The starting design is an antibody Fv whose heavy and light chains both rest against the target, a DUF6984 family protein from Flavobacteriaceae. Nothing here is measured: every structure and every effect on binding comes from a computational prediction.

Target: MEAKRDLKIEEYQLLENMLKELKEYDFNLNELKVVDMLDGGMGSLYIVNALKTREERKMNKAIIEKQFYDVDDVPISVSINIDTDGNLFELDIWRVDFNPIINFPKYP

Starting design: VH: QVQLQQSGAELVKPGASVKLSCKASGYTFIEYDIYWVKQRPGQGLEWIGEIKPQFGSSNFNEKFKSKATLTVDKSSSTAYMQLSSLTSEDSAVYYCTRGRPGKYWGQGTLVTVSA VL: DIQMTQSPASLSVSVGETVTITCRASENVSFLLAWYQQKQGKSPQLLVYAVDYLADGVPSRFSGSGSGTQYSLKINSLQSEDFGSYYCQHLHRLPYTFGGGTKLEIK

Predicted complex (target, then binder):
Amino acid sequence: MEAKRDLKIEEYQLLENMLKELKEYDFNLNELKVVDMLDGGMGSLYIVNALKTREERKMNKAIIEKQFYDVDDVPISVSINIDTDGNLFELDIWRVDFNPIINFPKYP
Amino acid sequence: QVQLQQSGAELVKPGASVKLSCKASGYTFIEYDIYWVKQRPGQGLEWIGEIKPQFGSSNFNEKFKSKATLTVDKSSSTAYMQLSSLTSEDSAVYYCTRGRPGKYWGQGTLVTVSA
Amino acid sequence: DIQMTQSPASLSVSVGETVTITCRASENVSFLLAWYQQKQGKSPQLLVYAVDYLADGVPSRFSGSGSGTQYSLKINSLQSEDFGSYYCQHLHRLPYTFGGGTKLEIK
């Protein structure tokens, strides 16, 4: 079920801290709405756009990719993706053993 | 028991289209992406693209973006791939797999394009 | 696109020997690398994921290793059922490309 919601504090913090490493992008994270992606408990998010539906949007690229570790030392890959208009599109989270994440990734 | 059951072999003429099916069972269909993979006779594996059943959205290897169209029917837990404007280069076995990673594979569908 | 260069393309070995197959990525794939075995006429089967995790039911004579851009699959004490083709695949950034494959033939 695709229900829009606000970012959780840990989601906001992850996005904000990762995006701070980029100089060429300045995204406003306030008031963002997200949809939980059903991806086996990975915690990935679709980032809603006020002007276009998901069907109208096309993914372009990841603008930053980082590796984190879950509490049991299994790697978690995190990417922030933009669409072809340059707007935030997805937070892609993937625990590499394909099991659900235990803890949401925190920026060090 | 996760299973991906693919449709039967196709013999088609150049210029036609074909629609291949991949019926999933044994898991919650909308929770996992379906990948499609091409293998020409005696050759390696090529990743064609993926579909996310939750959204009906697709991502493609650029090589296949104008060749393949991916869809799902959530009510029947079935993914489809349509191949258009067929040529002899499209003669291959086509697999569906549940990614990431490809732990479960369909048995493959042979497509033969013959004048 | 990330290109996956796999070597050797083919290899003839005897039962009991140790085999190493390598896969080089054109960029860092951050441990998001899988290995598949494909026997003639069959679908591919997952052997290794996340570089070095064995899939269920895979014998311990198989092992994966590597990091960054360079990865290997090792088969210790080769058995007759191990012949076939082997493929690496990265799962880092779309598209999720495969290596060109290694055909392993038993002498």

Binder residues carry the prefix H: or L: and are numbered sequentially along each chain; target residues have no prefix. CDR-H1 and CDR-H2 lie against the loop around M37 and L38. In CDR-H3, H:R100 forms a salt bridge with D92 and leans on W94 and F98. The light chain covers W94, V96 and D97 and reaches E65. Each variant is built on the best design so far and compared with it.

## Variant 1

L:A50, in CDR-L2, sits against V96. What does L:A50D do?

Result: It is predicted to be very damaging and is dropped. No reliable pose emerges, so the cause is uncertain; a carboxylate near V96 and the acidic D97 may be awkward with these binder neighbours.

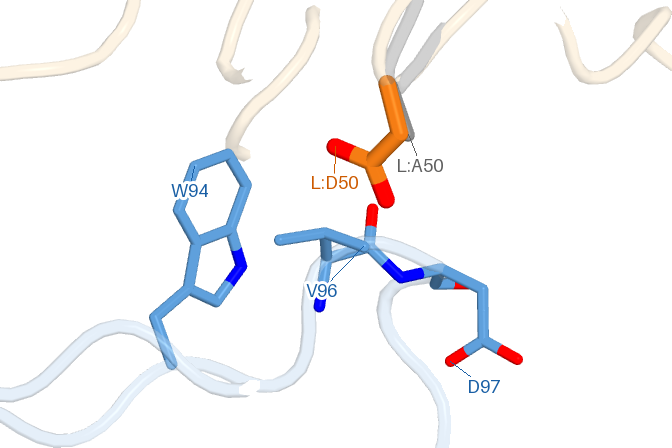
L:A50D laid onto the earlier pose near W94, V96 and D97, with the old side chain gray, the new one orange and target residues blue. These views use one predicted model apiece and draw its polar contacts as dashes; the text counts only contacts that most of the models share.

## Variant 2

H:P101, in CDR-H3, rests on F98. How does H:P101L fare?

Result: Predicted binding is improved, and the change is kept. Leucine also rests on F98, so the contacts alone do not explain the gain. A longer, more flexible hydrophobic side chain may fit the ring better.

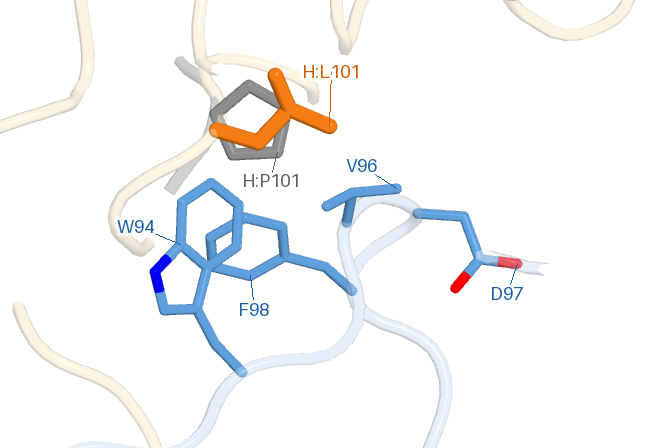
H:P101L beside W94, V96, D97 and F98.

## Variant 3

H:G56 in CDR-H2 has no steady partner, H:L101 touches F98, and L:Y53 in CDR-L2 lies on P75. What follows from H:G56D/H:L101P/L:Y53R?

Result: The variant is inferior by the score and is set aside. The aspartate finds no partner, proline keeps F98, arginine only grazes V74 and P75, and L:F31 loses V96. Undoing the leucine is a plausible cause, though not an isolated one.

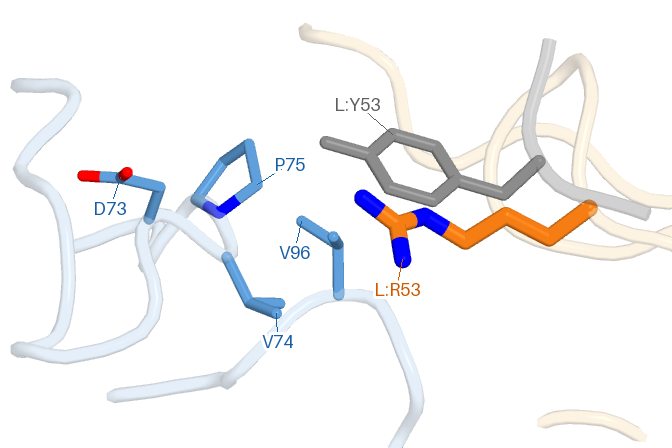
L:Y53R near D73, V74, P75 and V96.

## Variant 4

L:L91, in CDR-L3, presses against W94. Does L:L91M make a difference?

Result: Predicted binding is essentially unchanged, so leucine stays. Methionine keeps the W94 contact, and L:F31 picks up S77. A flexible nonpolar chain of similar size seems to serve equally well.

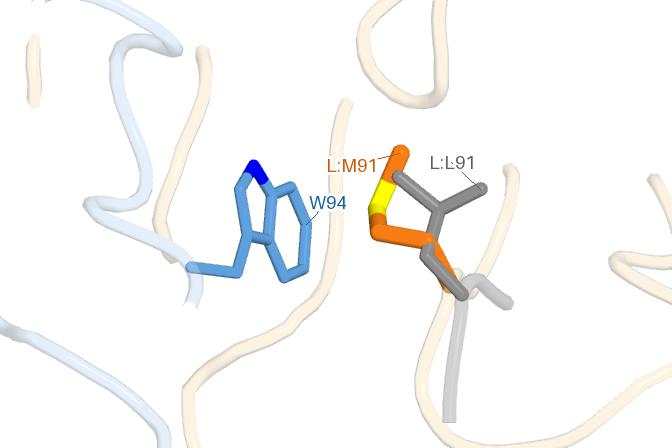
L:L91M next to W94.

## Variant 5

L:F31, in CDR-L1, spans Q67, P75 and V96. What happens with L:F31L?

Result: The change is predicted to be tolerated but is not adopted. Leucine merely brushes Q67, which suggests that the ring's contacts contribute little.

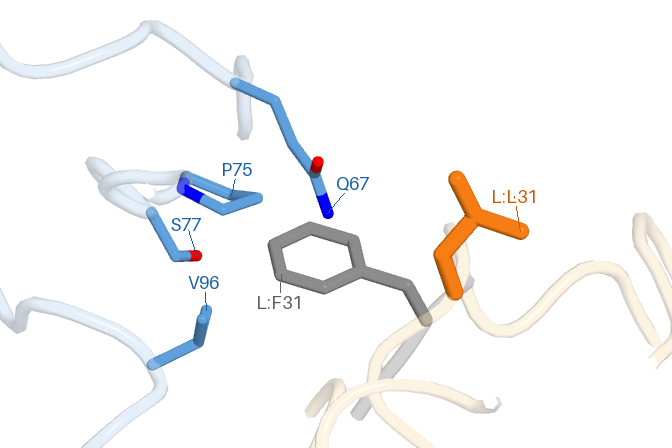
L:F31L with Q67, P75, S77 and V96.

## Variant 6

H:Y32 in CDR-H1 touches G40, the framework residue L:Y49 covers V96 and D97, and L:L91 meets W94. How does H:Y32L/L:Y49K/L:L91F compare?

Result: It is expected to hurt greatly and is discarded. H:L32 only skims L38, D39 and G40. L:K49 hydrogen-bonds to the D97 backbone but gives up V96, while L:F91 touches W94 and F98. Losing either tyrosine's broad surface could matter, but the changes cannot be separated here.

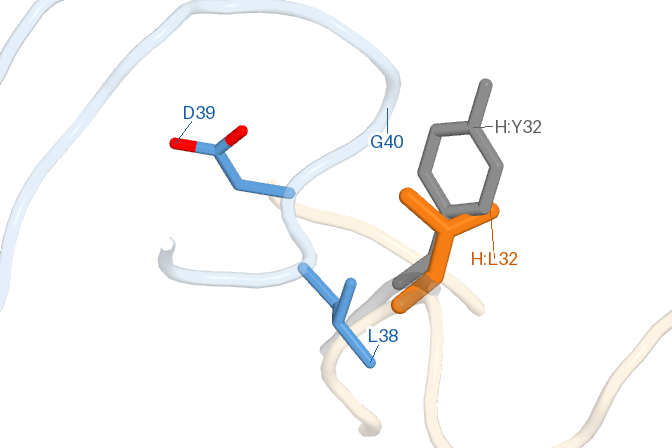
H:Y32L beside L38, D39 and G40.

## Variant 7

H:F55, in CDR-H2, lies among E2, V35, M37 and R54. What is the effect of H:F55W?

Result: It is predicted to boost binding and is carried forward. Tryptophan keeps M37 and R54, trading E2 and V35 for Y46. H:K52 leaves M37 and hydrogen-bonds to the L38 backbone. The larger ring probably covers this patch of methionine, tyrosine and arginine side chains more fully.

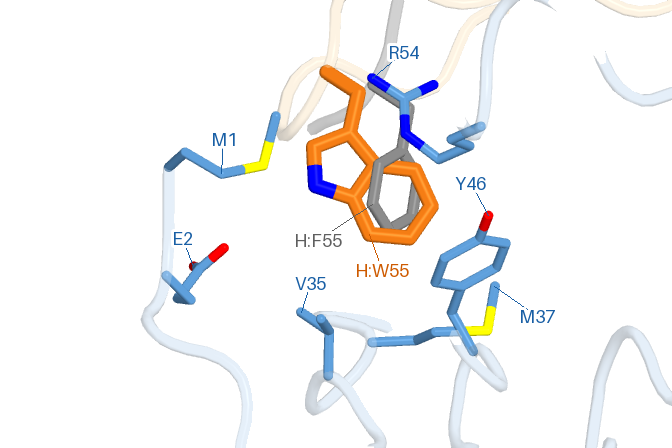
H:F55W among M1, E2, V35, M37, Y46 and R54.

## Variant 8

In CDR-H1, H:I30 touches L38, and the backbone of H:E31 hydrogen-bonds to those of D39 and G40. L:A50 sits against V96. What comes of H:I30A/H:E31D/L:A50D?

Result: Predicted binding is sharply reduced, and the variant is dropped. With no dependable pose, contacts offer no explanation. L:A50D did the same alone, and shortening the isoleucine may also uncover L38.

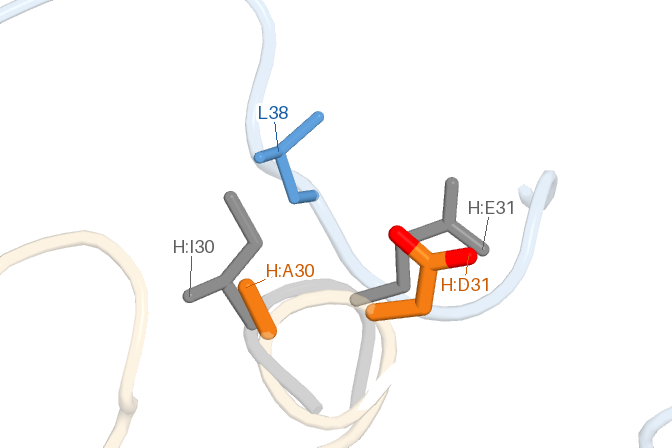
H:I30A and H:E31D laid onto the earlier pose near L38.

## Variant 9

L:Y53 lies on P75. What does L:Y53R do by itself?

Result: It scores about the same, and tyrosine stays. Arginine also lies on P75, presumably using its nonpolar stem in place of the ring. This makes it a less likely culprit in variant 3.

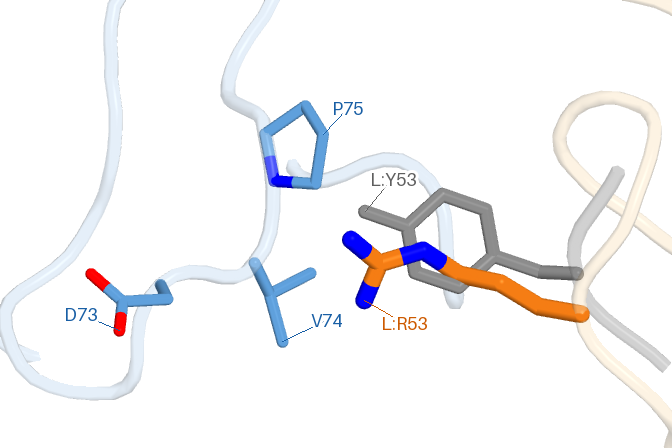
L:Y53R beside D73, V74 and P75.

## Variant 10

H:E31 pairs with D39 and G40, backbone to backbone. How does H:E31D fare alone?

Result: The change is predicted to be neutral and is not kept. The backbone pairing survives, as one might expect of bonds that do not use the side chain.

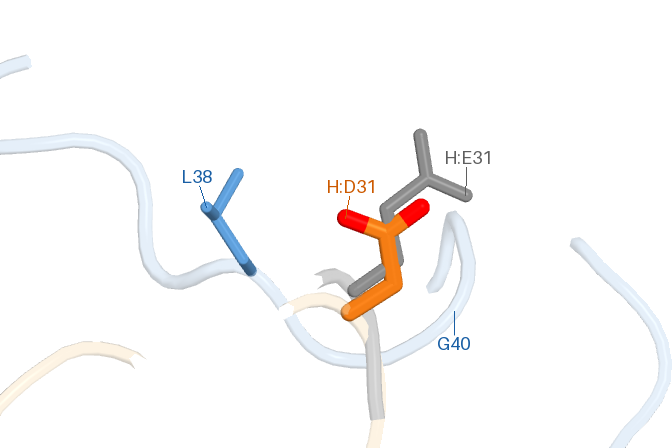
H:E31D near L38 and G40.

## Variant 11

L:L91 is in contact with W94. What about L:L91Y?

Result: It is predicted to diminish binding severely and is rejected. Tyrosine loses W94 and hardly reaches V96 and F98. H:Y32 also loses F98, and L:F31 loses P75 and V96. A ring tipped with a hydroxyl may be too long or too polar for this spot.

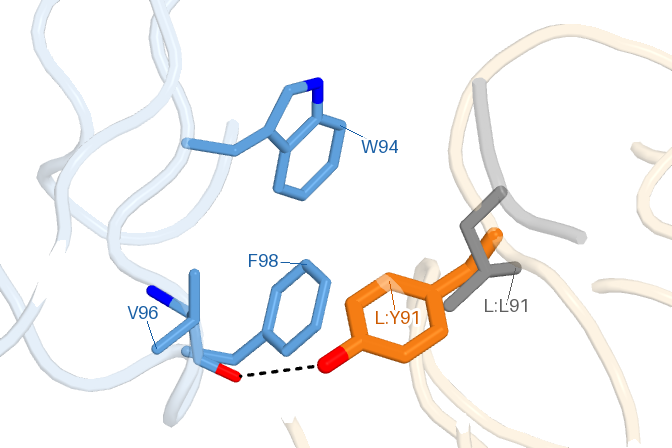
L:L91Y with W94, V96 and F98.

## Variant 12

H:W55 covers M37, Y46 and R54; L:F31 touches Q67, P75 and V96; L:Y53 lies on P75. Where does H:W55L/L:F31H/L:Y53F rank?

Result: It is far inferior by the score, yields no trustworthy pose and is dropped. Since both light-chain positions have tolerated other changes, the lost tryptophan is the leading suspect, though unproven.

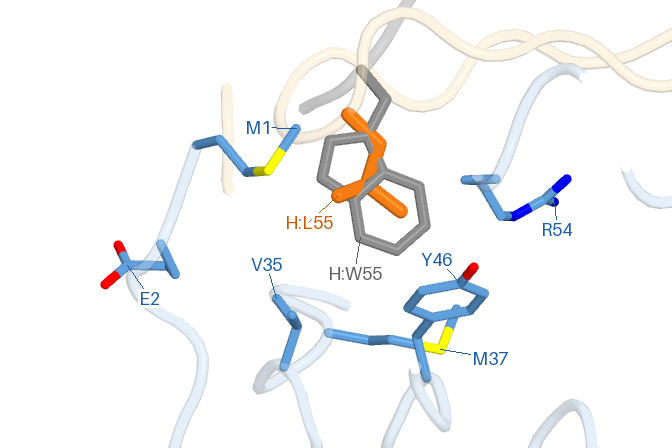
H:W55L among M1, E2, V35, M37, Y46 and R54.

## Variant 13

H:W55 sits on M37, Y46 and R54, H:L101 on D97 and F98, and L:Y53 on P75. What does H:W55F/H:L101P/L:Y53R do?

Result: It is expected to hurt considerably and is not kept. Phenylalanine trades Y46 for V35, proline touches only F98, and arginine grazes V74 and P75. H:S57 gains a hydrogen bond to R54, but H:K52 and H:K103 lose theirs to the L38 and D97 backbones. As L:Y53R was neutral alone, reversing both earlier gains is the likely cause.

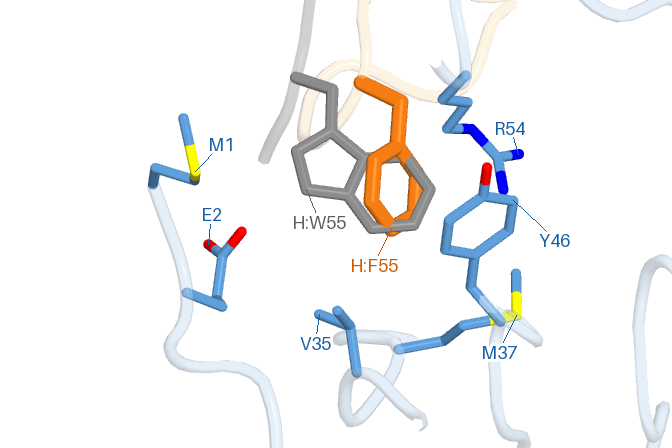
H:W55F with M1, E2, V35, M37, Y46 and R54.

## Variant 14

H:Y32 now touches both G40 and F98. What is the effect of H:Y32L alone?

Result: Predicted binding is greatly reduced, so tyrosine stays. Leucine keeps G40 but not F98. H:L101 loses D97, and the backbone hydrogen bonds from H:K52 and H:K103 vanish. Tyrosine seems to brace the heavy chain across two target loops, and its loss may also account for variant 6.

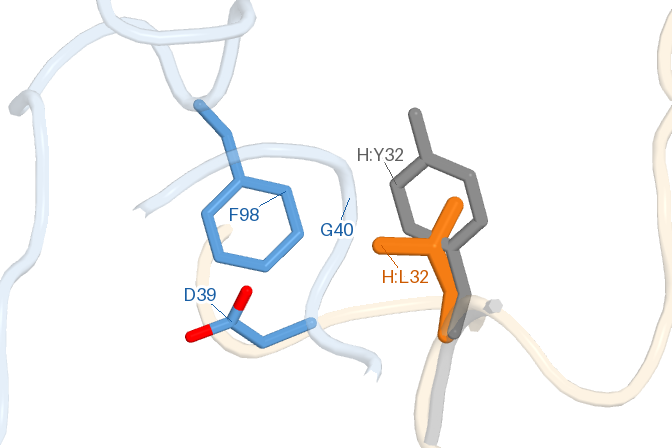
H:Y32L near D39, G40 and F98.

## Variant 15

H:Y32 bridges G40 and F98, L:F31 spans Q67, P75 and V96, and L:L91 meets W94. How does H:Y32F/L:F31M/L:L91I perform?

Result: The combination is predicted to be highly damaging and is discarded. H:F32 retains only G40, L:M31 only P75, and L:I91 shifts from W94 to F98. H:K52 loses its bond to L38. The missing hydroxyl or isoleucine's branching near the backbone could be responsible; neither is tested alone.

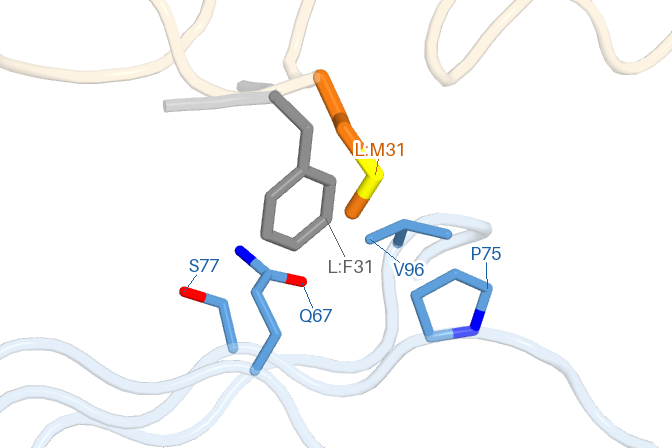
L:F31M with Q67, P75, S77 and V96.

## Variant 16

L:A50 touches V96, L:Y53 touches P75, and L:L91 touches W94. What follows from L:A50D/L:Y53R/L:L91F?

Result: Together they are predicted to be advantageous, and all are kept. Aspartate stays against V96 and phenylalanine against W94. Arginine holds P75 and adds a hydrogen bond to the D73 backbone, while L:F31 loses Q67, P75 and V96. The arginine may offset the nearby aspartate's charge, and phenylalanine may suit W94 because it lacks tyrosine's hydroxyl. No single change can take the credit: alone, L:A50D was predicted to be very damaging and L:Y53R neutral.

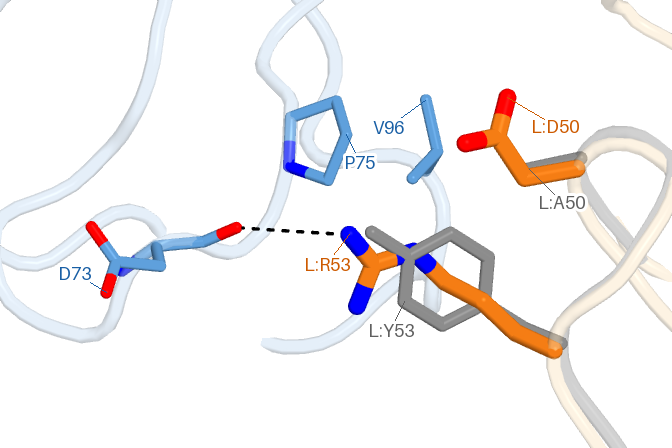
L:A50D and L:Y53R near D73, P75 and V96.

## Variant 17

H:E31 still pairs with the backbones of D39 and G40. What does H:E31D do in this setting?

Result: Predicted binding is about unchanged, and glutamate stays. Aspartate keeps the G40 pairing but loses D39, and H:K52 lets go of L38. These particular bonds apparently can be spared here.

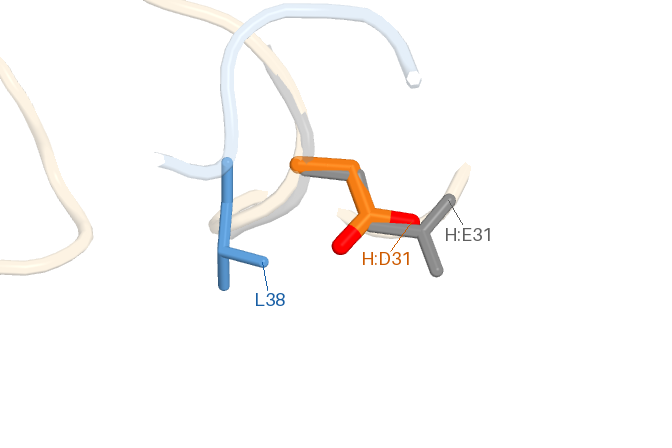
H:E31D beside L38.

## What this target wants

The best design overall is variant 16, carrying H:F55W/H:P101L/L:A50D/L:Y53R/L:L91F. It is far superior to the start by the score, and its interface is predicted with confidence.

Final design: VH: QVQLQQSGAELVKPGASVKLSCKASGYTFIEYDIYWVKQRPGQGLEWIGEIKPQWGSSNFNEKFKSKATLTVDKSSSTAYMQLSSLTSEDSAVYYCTRGRLGKYWGQGTLVTVSA VL: DIQMTQSPASLSVSVGETVTITCRASENVSFLLAWYQQKQGKSPQLLVYDVDRLADGVPSRFSGSGSGTQYSLKINSLQSEDFGSYYCQHFHRLPYTFGGGTKLEIK

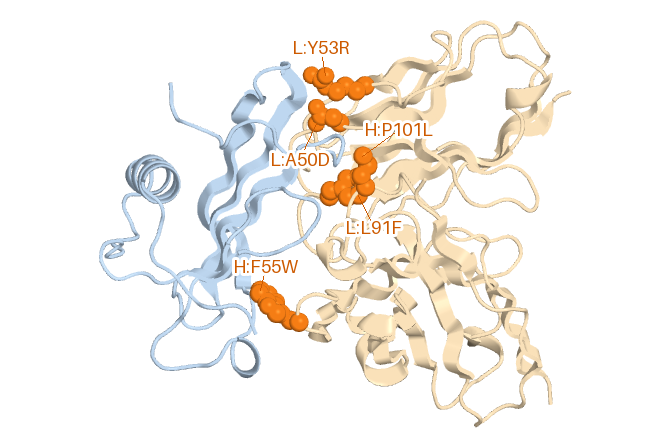
The whole final complex, with the target pale blue, the binder pale orange and side chains that differ from the start as orange spheres.

The predictions favor large hydrophobic and aromatic side chains at the heavy chain's main contacts: H:W55 over M37, Y46 and R54, H:L101 against D97 and F98, and H:Y32 between G40 and F98. On the light chain they favor a nonpolar partner for W94 at position 91, either leucine, methionine or, in the final combination, phenylalanine.

Polar contacts surround this core, including H:R100 with D92, H:Q54 with the D36 and L38 backbones, and L:H92 with E65, although no variant tests them. There is some latitude at H:E31, L:F31 and L:Y53, which accept aspartate, leucine and arginine respectively.

The predictions argue against shrinking H:Y32 or H:W55, restoring H:P101, or introducing L:Y91. They favor L:D50 only in the company of L:R53 and L:F91, so those changes are best treated as a set.